A binder for this site on the CBS domain protein from Leptospira borgpetersenii faces a mixed chemical problem. The surface is largely helical, with hydrophobic side chains lying among numerous arginines, so a partner has to cover nonpolar patches while accommodating the charges beside them. The starting minibinder presents two helices joined by a loop. All structures and binding effects described here are computed, not measured.

Target sequence: MTAKDLMTSPVVFFLESEPISRVQDIFVQKRFRHVPVLDEKNTLCGIISDRDWMRWKLEHISETELGKTIGKIMKTRVLSVQIQAGIGEIVKVLFEERIGCLPVVNDSFQTIGIITRSDVLRAILRINEREFLA

Starting binder: SLKKKMKKLRKEIREGIKKYDKVEKEYDKAMKKAMKPDGPSDEEVKELDELEEELSKLFEEVYKKFDKLKELEKKYKEAKQ

In silico complex, binder last:
Amino acid sequence: MTAKDLMTSPVVFFLESEPISRVQDIFVQKRFRHVPVLDEKNTLCGIISDRDWMRWKLEHISETELGKTIGKIMKTRVLSVQIQAGIGEIVKVLFEERIGCLPVVNDSFQTIGIITRSDVLRAILRINEREFLA
Amino acid sequence: SLKKKMKKLRKEIREGIKKYDKVEKEYDKAMKKAMKPDGPSDEEVKELDELEEELSKLFEEVYKKFDKLKELEKKYKEAKQ
Repeated sequence: MTAKDLMTSPVVFFLESEPISRVQDIFVQKRFRHVPVLDEKNTLCGIISDRDWMRWKLEHISETELGKTIGKIMKTRVLSVQIQAGIGEIVKVLFEERIGCLPVVNDSFQTIGIITRSDVLRAILRINEREFLA
Repeated sequence: SLKKKMKKLRKEIREGIKKYDKVEKEYDKAMKKAMKPDGPSDEEVKELDELEEELSKLFEEVYKKFDKLKELEKKYKEAKQ
């Protein structure tokens, strides 16, 4: 079982140049928990979660959002995996780095999918249910 | 027996995933409440952090059992040859 089997595609993303008001809009309108952020070359440069956004809002409650871009608030230490990465590697990264989402990238560092803890657990459940009934 | 141990692990995996899903629904509800235009309260952010920690813990527990189950399945197949 590899990243290809576990990932969700196509990927919803932000551009780092977009205003931070875009973050509130997408999380209110859609029930995404993590959104990768791409640079002007469409390569992975960050990630932002609904929790990261809530923490930022709490810490900056009196500050204006005007003129602030997603690139200025995103997490920039973004771990990713290649499409052939095995489930063991994926799980280890999700747990040890305490992240809920792992972008899947190609050789050009373009994001082609995302994997969440829920994606992994759904795959485990499918396997477990087939053998549970046996 | 090995077969009994595997059956118990499969049940525990199923129950662990159900518990994860329940906590995830609690997280979603807490996040929807916190996602207001004037921002979250301190208590709302703390609740989200605690639920996220619980989700991380449950995820690790389920995967450890799944990994052990795969190990036992390999042993069981080898013992039957």

Each design is made from, and compared with, the baseline, meaning the best binder so far.

## Design 1: position 17

With glutamine in place of Ile17, the binder is predicted to associate less readily than the baseline. The isoleucine, on the first helix, rests against target Leu125. The variant yields no reliable pose, so its contacts cannot be read, but a polar amide plausibly suits that leucine poorly.

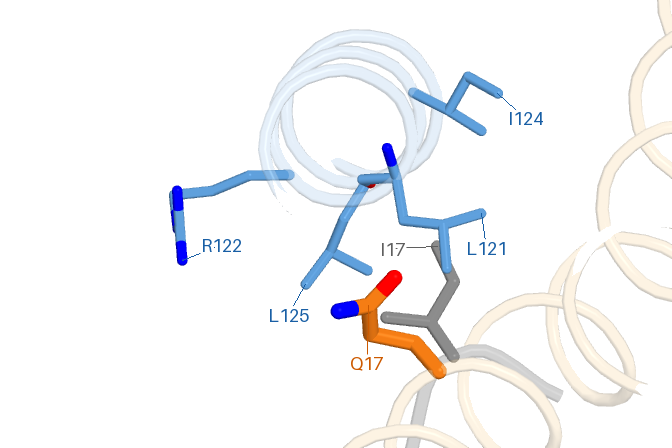
Glutamine in place of Ile17 near target Leu121, Ile124 and Leu125, with the old side chain gray, the new one orange and target residues blue. Only one of the repeated predictions is pictured each time, with dashes for its possible hydrogen bonds; the text follows the consensus of the predictions, so the two can differ.

## Design 2: positions 14 and 20

Carrying phenylalanine in place of Arg14 and glutamate in place of Tyr20, the binder is expected to attach about as firmly as before. On the first helix, position 14 trades a salt bridge to target Glu129 for contact with Leu125, while position 20 still touches target Leu121. The two effects cannot be separated, and neither replacement is kept.

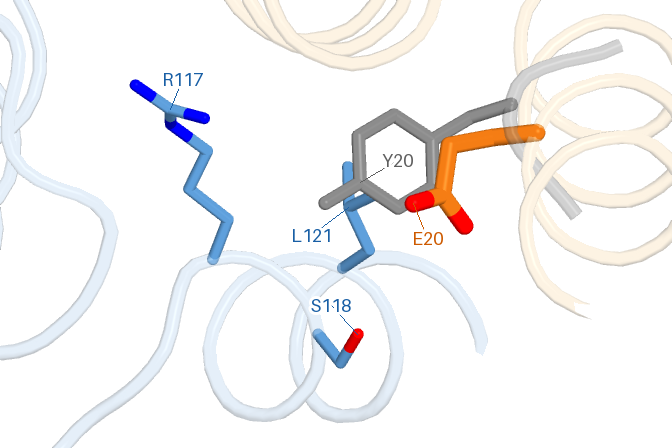
Glutamate in place of Tyr20, with target Arg117, Ser118 and Leu121.

## Design 3: position 36

Aspartate in place of Lys36 leaves predicted binding much as it was. This loop lysine only grazes target Gln24, and the aspartate finds no lasting partner, which probably explains why reversing the charge matters so little.

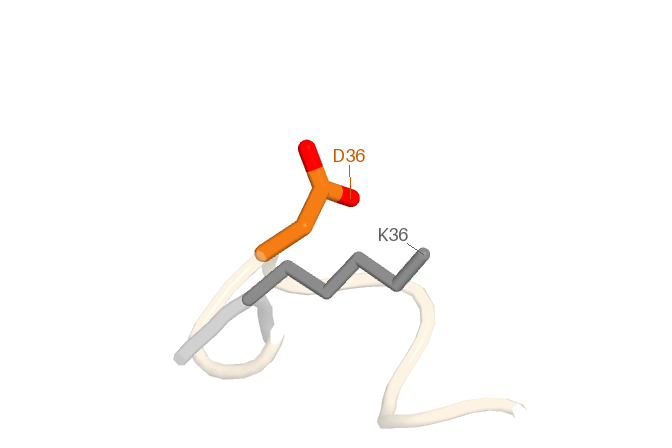
Aspartate in place of Lys36, with no target residue near enough to draw.

## Design 4: position 52

With glutamine in place of Glu52, modelled binding moves neither up nor down. This second-helix residue still lies against target Arg51 but loses its salt bridge to Arg117. That ion pair appears dispensable in this setting.

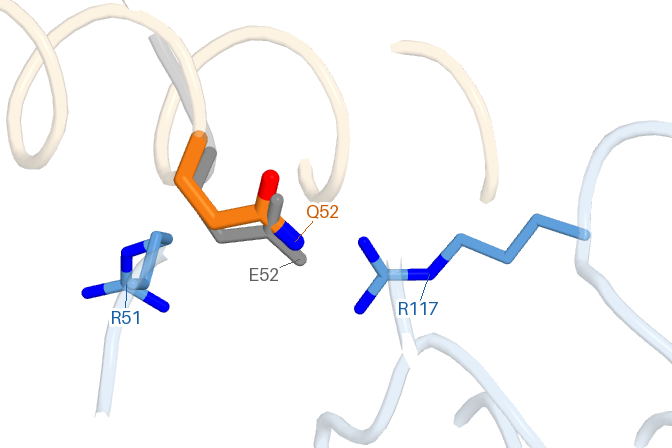
Glutamine in place of Glu52, with target Arg51 and Arg117.

## Design 5: position 20

Phenylalanine in place of Tyr20 gives a far better predicted binder and becomes the baseline. The ring keeps its contact with target Leu121 and adds Ser118. Elsewhere, binder Arg14 reaches target Phe132, and binder Glu24 loses its hydrogen bond to Ser118. Removing the hydroxyl may let the ring settle without burying a polar group. The glutamate of design 2, also polar, brought no such gain, although it was not tested alone.

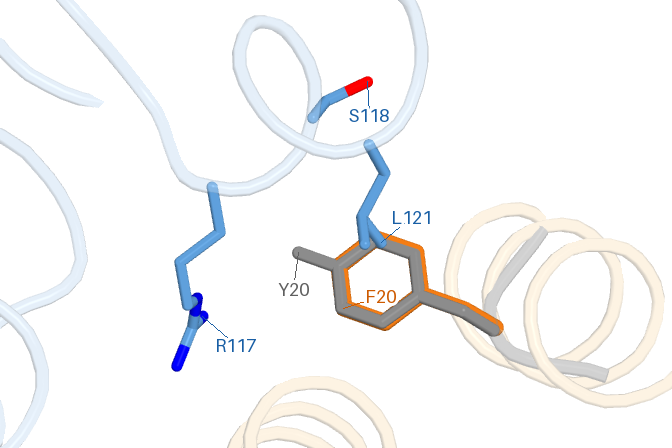
Phenylalanine in place of Tyr20, with target Arg117, Ser118 and Leu121.

## Design 6: position 63

With arginine in place of Tyr63, the binder is computed to associate less readily. The tyrosine, on the second helix, covers target Val91 and Ile124. Arginine keeps Val91 but swaps Ile124 for Phe95, and binder Phe59 also loses touch with Val91. A flexible, charged chain is probably a poor substitute for a ring on this hydrophobic patch.

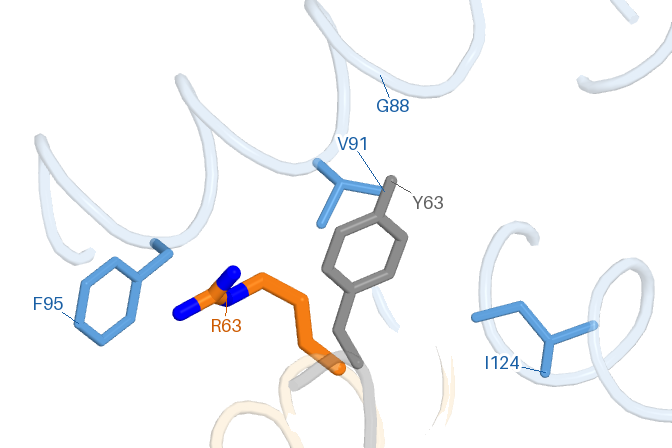
Arginine in place of Tyr63, with target Val91, Phe95 and Ile124.

## Design 7: position 60

Carrying aspartate in place of Glu60, the binder is predicted to hold on with similar firmness. Either acid lies against target Phe95 from the second helix, so the shorter one seems sufficient. Contacts from binder Arg14 to target Phe132 and from binder Phe20 to target Ser118 disappear without evident cost.

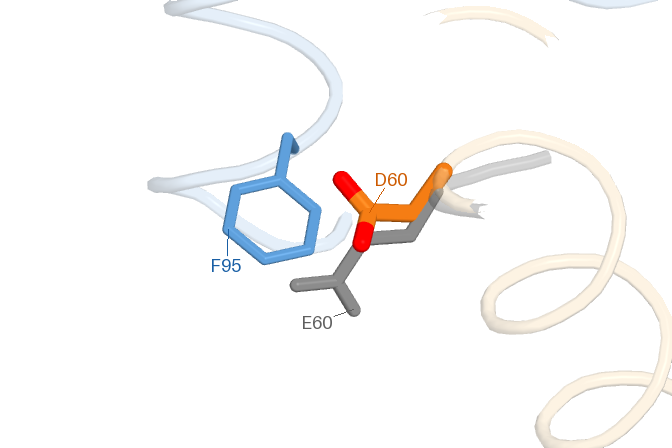
Aspartate in place of Glu60, with target Phe95.

## Design 8: position 24

Leucine in place of Glu24 is expected to make the binder stick less tightly. The first-helix glutamate forms a salt bridge with Arg33 in a target loop, whereas leucine can only lean against that arginine. The same two side contacts vanish as in design 7, where they seemed harmless to lose, so the missing charge pair is the likelier cause.

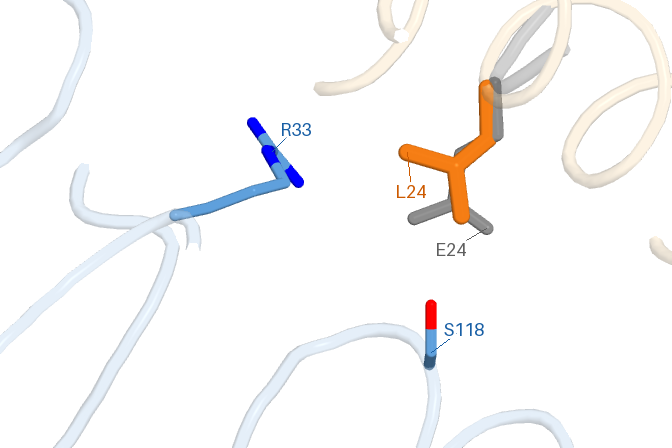
Leucine in place of Glu24, with target Arg33 and Ser118.

## Design 9: position 45

With leucine in place of Val45, computed binding stays about level. Early in the second helix, valine touches target Leu58, and the longer leucine also reaches Arg55. The extra contact brings no clear benefit, so valine stays.

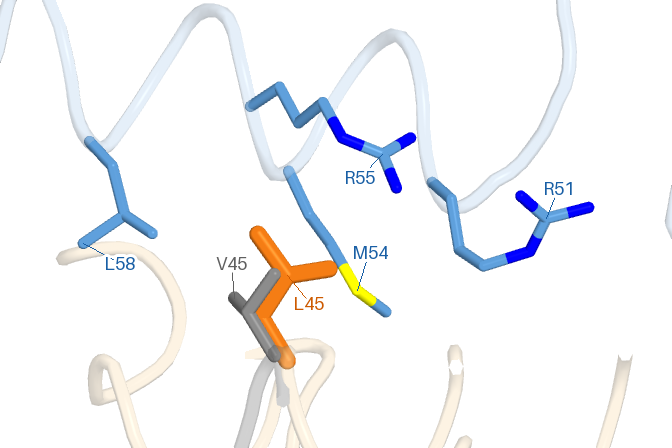
Leucine in place of Val45, with target Arg55 and Leu58.

## Design 10: position 27

Aspartate in place of Tyr27 gives a predicted binder on par with the baseline. The first-helix tyrosine lies against target Arg33, Asp50 and Arg51 and hydrogen-bonds to Asp50. Aspartate instead forms salt bridges with target Arg31, Arg33 and Arg51, but sits near the like charge of Asp50. That repulsion, the lost ring and a broken bridge between binder Asp49 and target Arg51 may offset the gains.

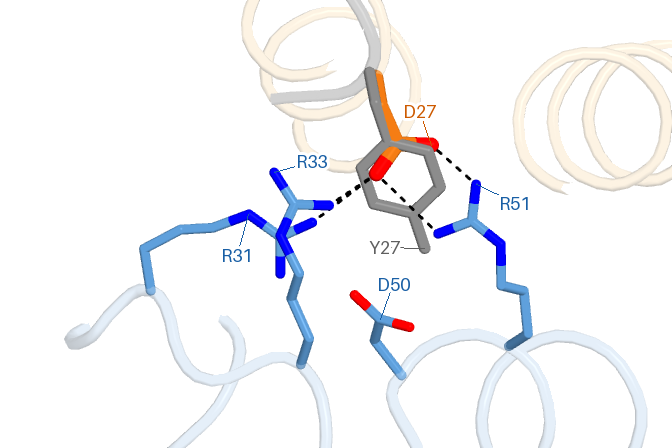
Aspartate in place of Tyr27, with target Arg31, Arg33, Asp50 and Arg51.

## Design 11: position 35

With glutamine in place of Met35, the binder is predicted to associate more readily, and this becomes the baseline. The loop methionine touches target Phe27, Val28, Trp53 and Met54. Glutamine retains Val28 and Met54 and hydrogen-bonds to the backbone of Phe27. Being similar in length, it plausibly preserves much of the fit while adding a directional anchor.

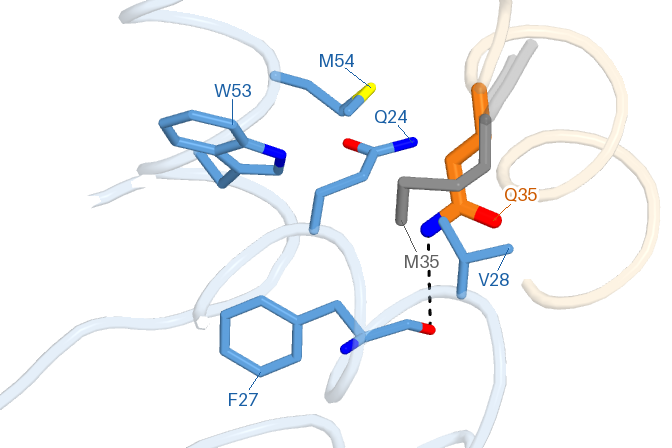
Glutamine in place of Met35, with target Phe27, Val28, Trp53 and Met54.

## Design 12: position 45

Carrying leucine in place of Val45, the updated binder is expected to attach about as firmly as the baseline. Leucine again adds target Arg55 to Leu58, while neighbouring binder Leu48 loses contact with target Met54. The changes may simply balance.

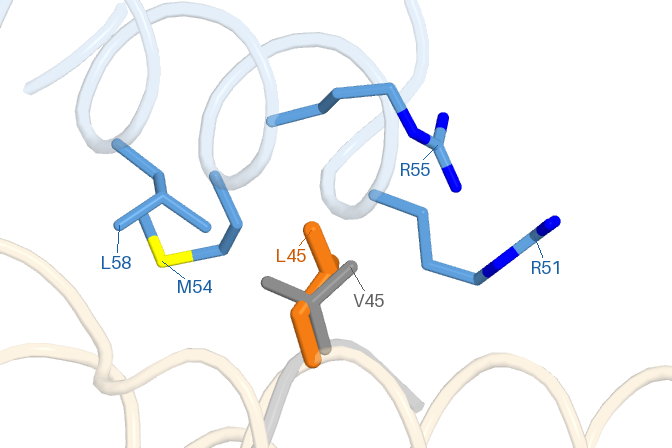
Leucine in place of Val45, with target Met54, Arg55 and Leu58.

## Design 13: position 39

Aspartate in place of Gly39 leaves the predicted grip essentially unchanged. The loop glycine scarcely meets target Lys57. Aspartate touches target Ile61 instead and forms no salt bridge, so its charge seems to have little to offer here.

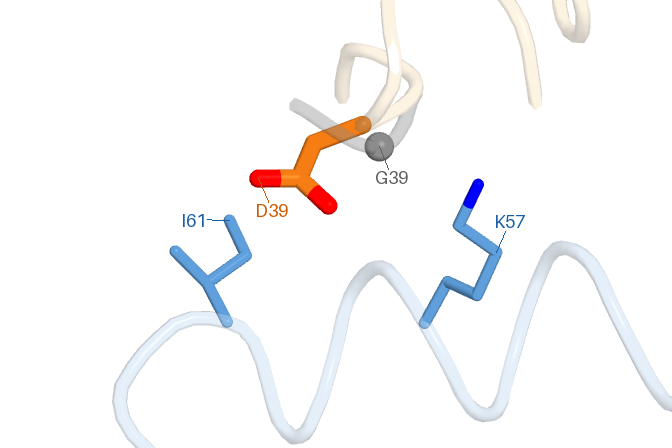
Aspartate in place of Gly39, with target Lys57 and Ile61.

## Design 14: position 21

With phenylalanine in place of Asp21, modelled binding moves downward. The first-helix aspartate pairs with target Arg122. The variant adopts a different pose, with its new ring against target Arg51, Met54 and Arg55. The salt bridge may help keep the binder in register, though the rearrangement makes any single cause uncertain.

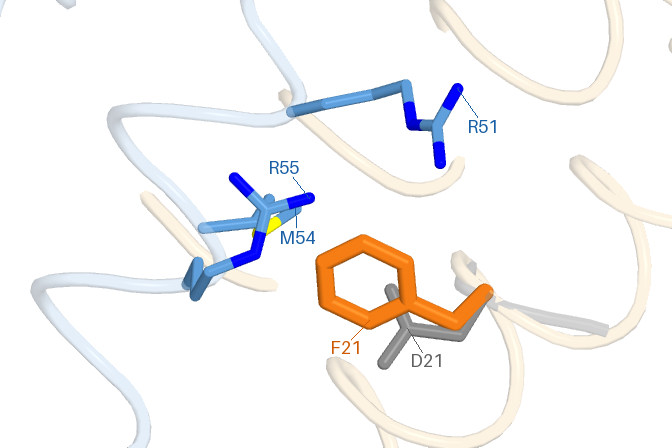
Phenylalanine in place of Asp21, with the old binder laid onto the new pose beside target Arg51, Met54 and Arg55.

## Design 15: positions 52 and 56

Aspartate in place of Glu52, together with asparagine in place of Ser56, gives a better predicted binder and a new baseline. Both sit on the second helix. Asp52 keeps the salt bridge to target Arg117 and adds one to Arg51. Where serine only brushed Arg117, Asn56 hydrogen-bonds to it and to the backbone of target Phe95, and lies against Phe95 and Arg98. This richer polar network may explain the gain, but neither replacement can be credited alone.

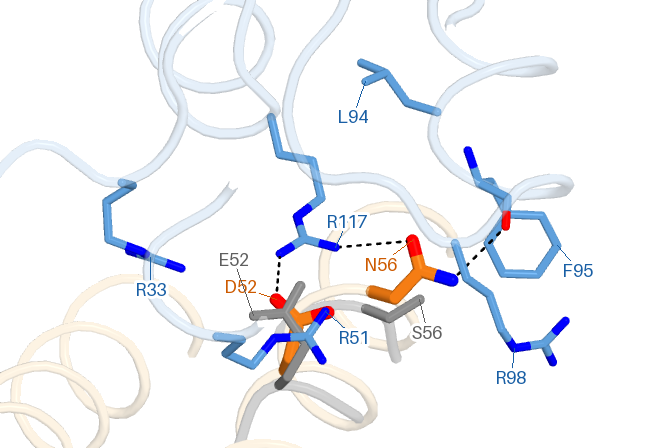
Aspartate in place of Glu52 and asparagine in place of Ser56, with target Arg51, Phe95, Arg98 and Arg117.

## Design 16: position 45

With leucine in place of Val45, the binder is computed to associate about as readily as the baseline. Valine now touches target Met54 and Leu58, and leucine exchanges both for Arg55. The position appears to tolerate either side chain, and valine is retained.

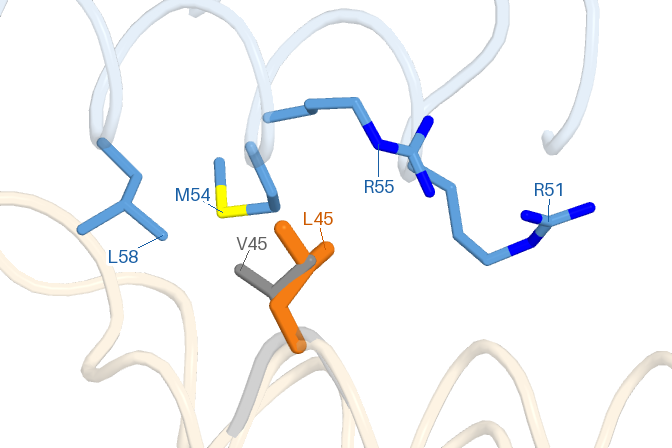
Leucine in place of Val45, with target Met54, Arg55 and Leu58.

## The resulting binder

Design 15 is the best overall, combining Phe20, Gln35, Asp52 and Asn56. It is predicted to bind far better than the starting binder, with a confidently modelled interface.

Final binder: SLKKKMKKLRKEIREGIKKFDKVEKEYDKAMKKAQKPDGPSDEEVKELDELDEELNKLFEEVYKKFDKLKELEKKYKEAKQ

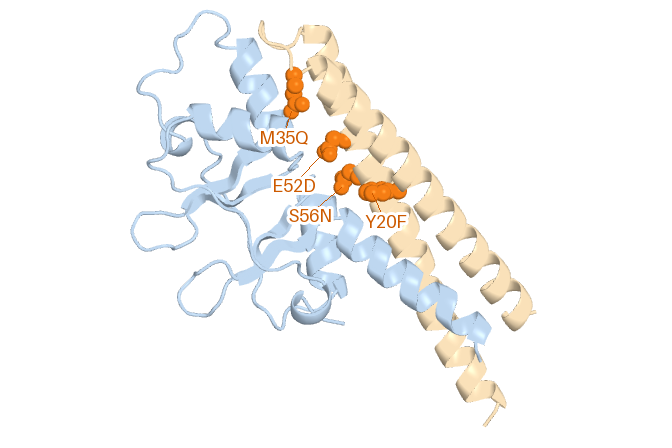
The whole final complex, with the target pale blue, the binder pale orange and side chains that differ from the start as orange spheres.

## What this target wants

The predictions favor nonpolar side chains and aromatic rings over the target's hydrophobic helices. Binder Ile17 and Phe20 cover target Leu121 and Leu125, while binder Phe59, Tyr63 and Phe66 lie across the patch that includes target Val91, Leu94 and Ile124. Positions 59 and 66 are untested, so their importance rests on contacts alone.

Around this core, the predictions favor acids at binder positions 21 and 24, facing target Arg122 and Arg33. They also favor amides that reach the target backbone: Gln35, and Asn56 as tested alongside Asp52.

The replacements to avoid are glutamine at 17, arginine at 63, and hydrophobic residues that remove the salt bridges at 21 or 24. Binder positions 27, 36, 39, 45 and 60 tolerate the alternatives tried, and extra contacts there do not by themselves improve predicted binding.